# Designing a minibinder against a bacteriocin immunity protein

Our target is a bacteriocin immunity protein from Eubacteriales.

Target sequence: MGNSEKLSRKEKRELVENNLLARVYDLILNEQTSEEERSNLVEFKNAVESGKDFQLETMKLAENLRQLALRKFKHKEKLSDEVSKFYMDISTTGLFEKNLAIGLCATKFWLQ

Starting minibinder: SPFTPDEEEAYDLAYEIIEKGIEKGKPEFIYKAIFLFQALQNIEDPELRRKILEVLRTLAERFDELTPEDAERLIDRLRE

Every structure and every change in binding we discuss is computed rather than measured.

## Trial 1: E72S

Consider E72S. Relative to the starting design, our first template, predicted affinity is about the same. Neither glutamate nor serine at this spot on the binder's fourth helix makes lasting contact with the target. We keep the template.

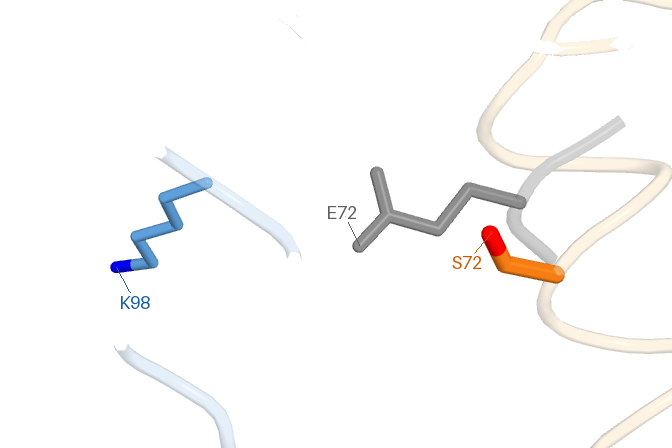
Here is E72S, with the old side chain gray, the new one orange and target Lys98 blue. Only one of the repeated predictions is pictured each time, with dashes for its possible hydrogen bonds; the discussion ignores those that don't recur across predictions.

## Trial 2: F35Q, A39L and E72N

The binder with F35Q, A39L and E72N is expected to bind less avidly than the template. On the template's second helix, Phe35 rests against target Met88, Ser91 and Thr92, and Ala39 grazes Met88. The variant cannot be placed reliably, so we have no new contacts to explain the drop, and we set it aside.

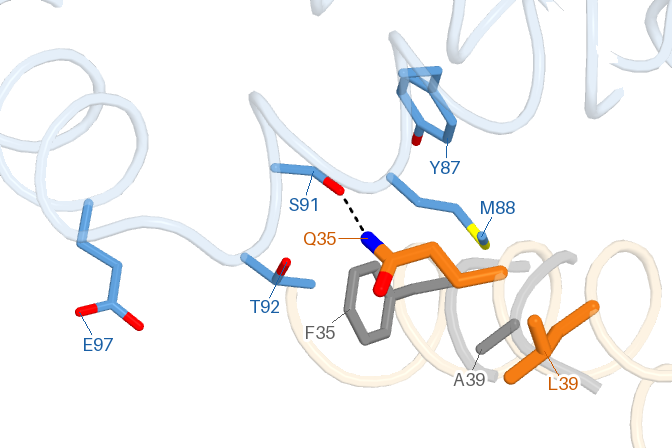
F35Q and A39L are shown with target Met88, Ser91 and Thr92.

## Trial 3: Q38L, Q41R and L59I

Here we model Q38L, Q41R and L59I, and they appear to impair binding severely. In the template, Gln38 meets target Leu79, Gln41 meets target Lys78, and Leu59 has no regular partner. The variant's position is uncertain, and we cannot blame any one swap. The template stays.

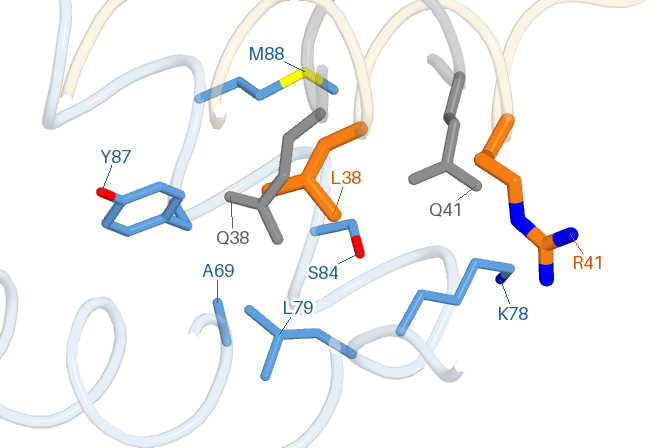
Q38L and Q41R appear with target Lys78, Leu79 and Ser84.

## Trial 4: Q38M and L48Q

Swapped into the template, Q38M and L48Q greatly boost predicted binding. Where binder Gln38 touches target Leu79, Met38 lies against Ser84 and Tyr87. Binder Ile30 also picks up target Leu70. Flexible, nonpolar methionine plausibly suits the tyrosine ring, and binder position 48 stays out of contact, though neither swap is tested alone. Both enter the template.

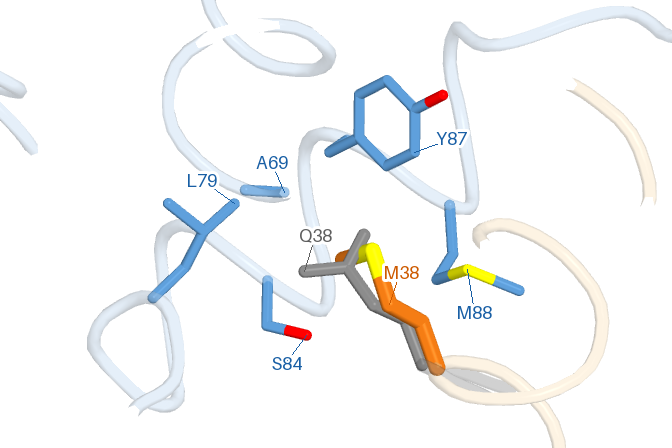
Q38M is shown with target Leu79, Ser84 and Tyr87.

## Trial 5: F3D, Y15M and F35W

Together, F3D, Y15M and F35W appear to weaken modeled binding sharply. Binder Asp3 gives up the phenylalanine's packing on target Lys76, and binder Glu8 loses its salt bridge to that lysine. Met15 keeps target Phe73 but lets go of Trp110, while Trp35 still meets target Met88. The damage may be shared, and we keep none of these swaps.

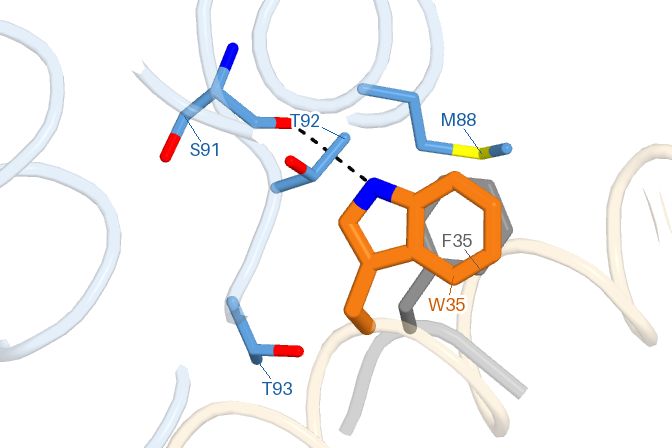
F35W appears with target Met88, Ser91 and Thr92.

## Trial 6: Y15N

Now consider Y15N alone. Predicted affinity falls below the template's. On the binder's first helix, Tyr15 spans target Phe73 and Trp110, whereas the smaller asparagine reaches only Phe73. The binder also shifts, parting its Ile30 from target Leu70 and its Tyr31 from target Ile102. Those uncompensated losses probably explain the result, and Tyr15 remains.

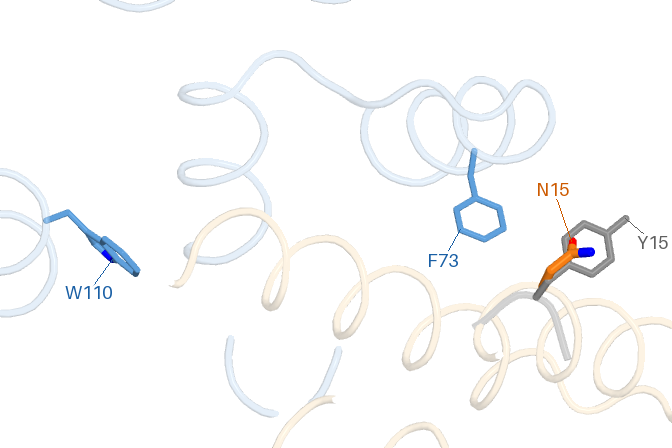
Y15N is shown beside target Phe73 and Trp110.

## Trial 7: I34L

The binder with I34L is predicted to bind more avidly than the template. Both isomers nestle against target Ala69, Leu70 and Phe73, so leucine's shape may simply fit this hydrophobic patch better. Binder Glu19 gains target Trp110, and binder Met38 trades target Ser84 for Ala69. We carry Leu34 forward.

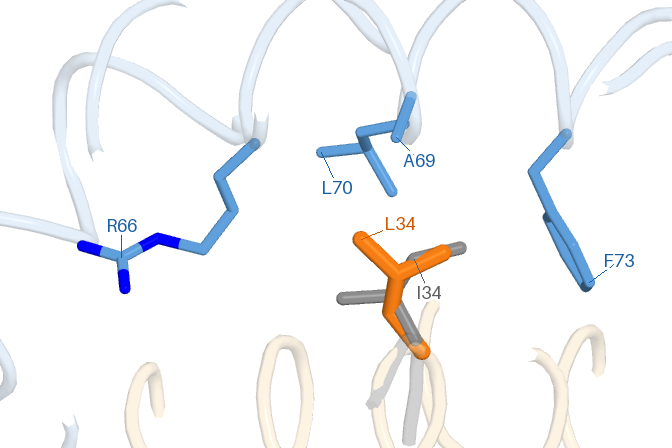
I34L appears among target Ala69, Leu70 and Phe73.

## Trial 8: Y15K and F35Y

Next we model Y15K with F35Y, and the pair appears to impair binding. Binder Lys15 holds target Phe73 but loses Trp110, and binder Tyr35 holds target Met88 but loses Thr92. A hydrogen bond from binder Tyr11 to the backbone of target Lys74 also goes. Either swap could be responsible, and the template stands.

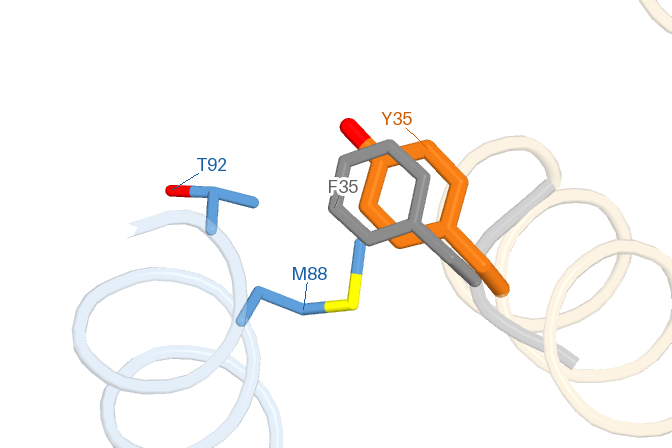
F35Y is shown with target Met88 and Thr92.

## Trial 9: Y15E, P27E and N42H

Introduced together, Y15E, P27E and N42H boost predicted binding over the template. Binder Asn42 offers just a hydrogen bond to target Ser84. Histidine keeps it, lies against Asp81, Ser84 and Lys85, and bonds to the Lys85 backbone. The binder shifts, bringing its Phe3 and Glu7 to target Lys78 and its Gln41 to the backbone of target Leu79.

Meanwhile, Glu15 loses target Trp110, and Glu27 lacks proline's contact with target Gly103. The gains seem to outweigh the losses, and all three swaps join the template.

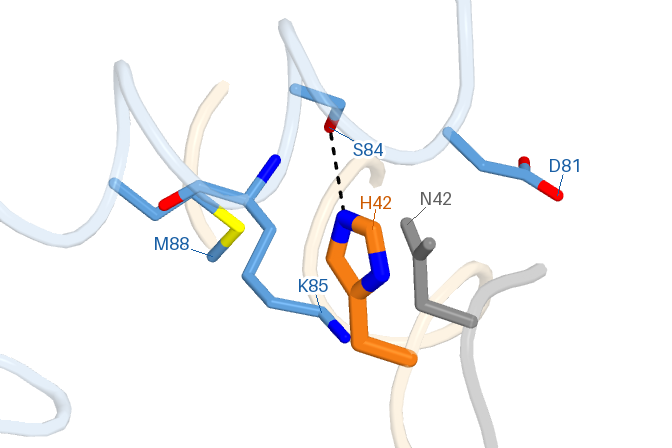
N42H appears with target Asp81, Ser84 and Lys85.

## Trial 10: M38D, Q41R and R79K

M38D, Q41R and R79K appear to cut computed binding drastically. Binder Met38 fits against target Ala69, Ser84, Tyr87 and Met88, a surface the short, charged aspartate only skims and probably suits poorly. Arg41 forms a salt bridge with target Asp81 but approaches the positive Lys78. Binder Lys79 gains target Phe109 and Trp110, evidently not enough to compensate. We keep the template.

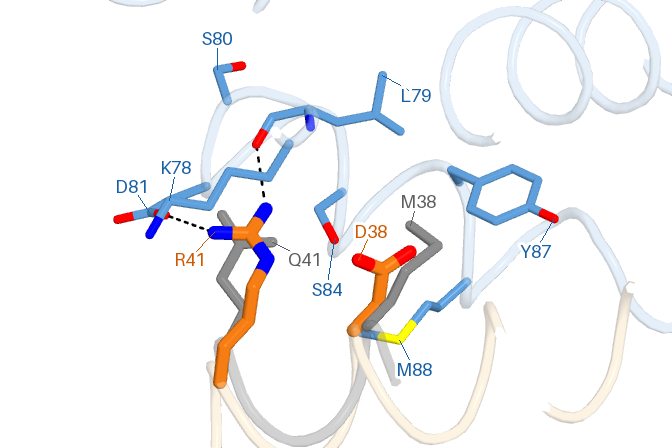
Q41R and M38D are shown with target Lys78, Asp81, Tyr87 and Met88.

## Trial 11: Y31Q, L34Y and F35H

Take Y31Q, L34Y and F35H. Predicted affinity is far lower than the template's. Binder Gln31 loses the tyrosine's contact with target Arg66, Tyr34 exchanges target Leu70 for Tyr87, and His35 stays on target Met88. The binder moves, perhaps to accommodate the larger ring at 34, and its Gln41 loses hydrogen bonds to target Leu79 and Asp81. We discard the set.

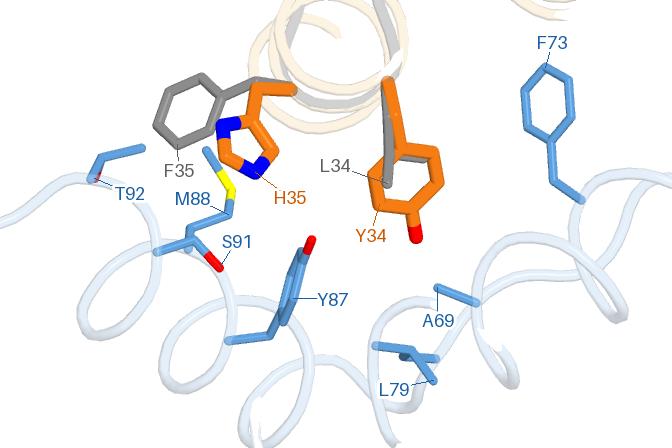
L34Y and F35H appear with target Phe73, Tyr87 and Met88, the old binder overlaid on the new pose.

## Trial 12: F3L, F35T and H42Y

With F3L, F35T and H42Y, the binder is expected to bind much less avidly than the template. In the binder's opening loop, Phe3 leans on target Lys76 and Lys78, whereas leucine merely brushes Lys78. Thr35 still touches target Met88. Tyr42 preserves histidine's packing but lacks its bond to the backbone of target Lys85. These losses may add up, and nothing carries forward.

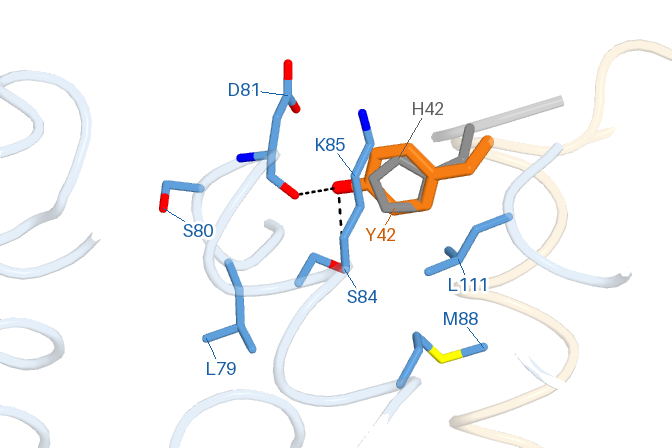
H42Y is shown with target Asp81, Ser84 and Lys85.

## Trial 13: Q41R

This time we model Q41R by itself, and it appears to impair binding. Arginine gains a salt bridge to target Asp81, but drops glutamine's hydrogen bond to Ser84 and puts positive charge beside Lys78. Binder His42 also loses its bond to target Lys85. A neutral amide seems better suited between these opposite charges, so Gln41 stays.

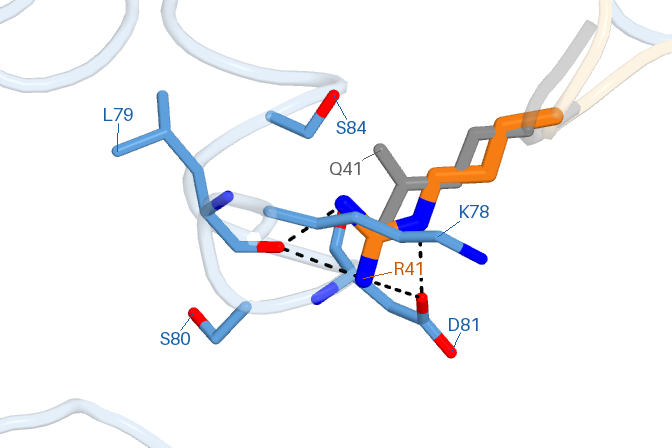
Q41R appears with target Lys78, Asp81 and Ser84.

## Trial 14: Y31D and F35Y

Swapped into the template, Y31D and F35Y leave predicted binding about the same. Binder Asp31 replaces packing on target Arg66 with a salt bridge, and binder Tyr35 reaches beyond target Met88 to Thr93, Gly94 and Trp110. However, Met38 loses target Ala69, and His42 loses its bond to target Lys85. Gains and losses may cancel, and the template is unchanged.

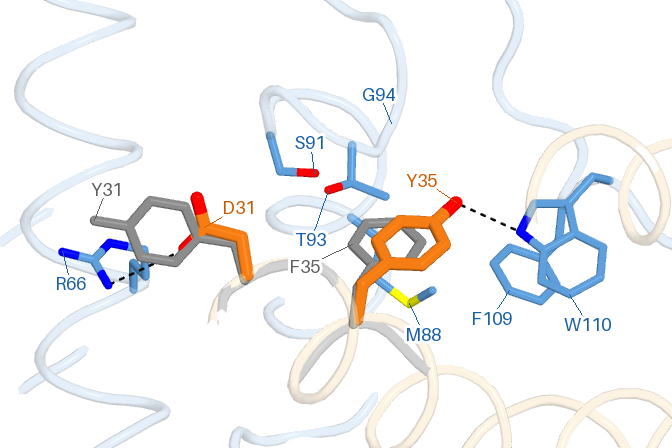
F35Y and Y31D are shown with target Arg66, Met88, Thr93 and Trp110.

## Trial 15: F35Y and H42N

F35Y with H42N appears to weaken modeled binding. Binder Tyr35 touches only target Met88, as phenylalanine does, while Asn42 retains just the bond to target Ser84. The binder shifts, and its Phe3 and Glu7 leave target Lys78. This supports a role for histidine, although the accompanying swap prevents a clean test. We keep the template.

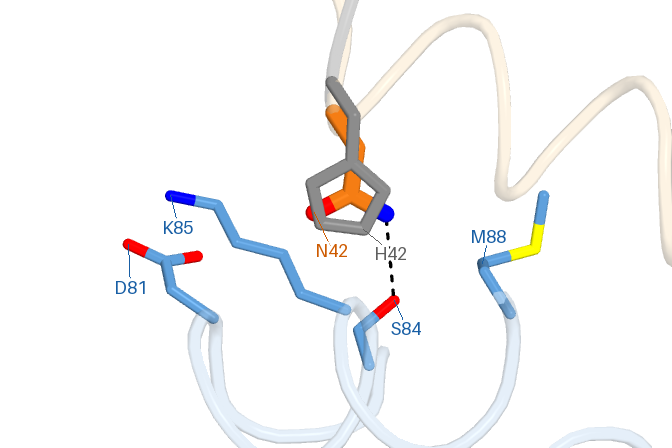
H42N appears with target Asp81, Ser84 and Lys85.

## Trial 16: E72Q

Consider E72Q. Predicted affinity is neither appreciably raised nor lowered. Binder Glu72 grazes target Thr93 and glutamine settles against it, but this peripheral contact seems to matter little. Glu72 stays.

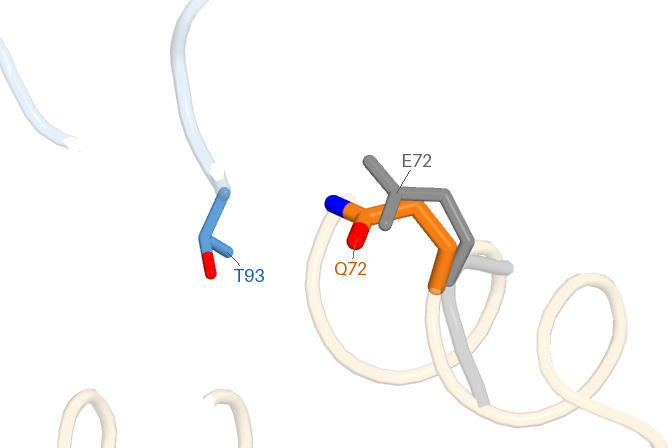
E72Q is shown with target Thr93, the old binder overlaid on the new pose.

## The design with Y15E, P27E, I34L, Q38M, N42H and L48Q

Our best design comes from trial 9, and it is predicted to bind far better than the start, with a confidently modeled interface.

Final sequence: SPFTPDEEEAYDLAEEIIEKGIEKGKEEFIYKALFLFMALQHIEDPEQRRKILEVLRTLAERFDELTPEDAERLIDRLRE

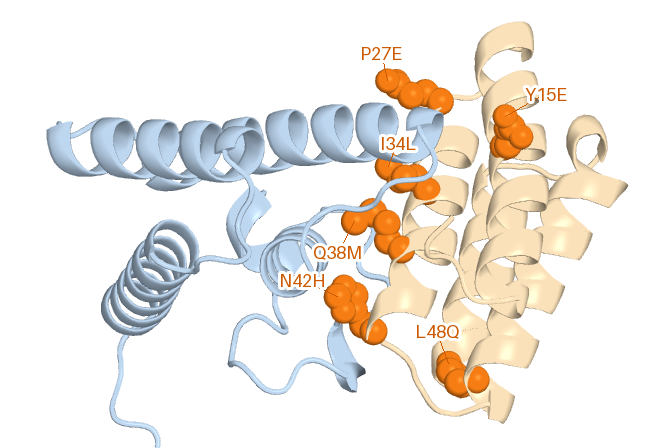
The whole complex shows the target in pale blue, the binder in pale orange and the changed side chains as orange spheres.

So what does this target want? The predictions favor a mostly nonpolar cradle for target Phe73, built from binder positions 11, 14, 15, 18, 34 and 37, with leucine preferred to isoleucine at 34. They favor methionine at 38, against target Tyr87 and Met88, with phenylalanine beside it at 35, where tyrosine is tolerated in one combination.

Toward target Lys78, Asp81, Ser84 and Lys85, they favor hydrogen bonding from binder Gln41 and His42, supported by the ring of Phe3 and the negative charge of Glu7.

They disfavor arginine at 41 and asparagine at 15, each tested alone. Combined swaps also caution against aspartate or leucine at 38, tyrosine at 34, smaller polar residues at 35 and removing the ring at 3.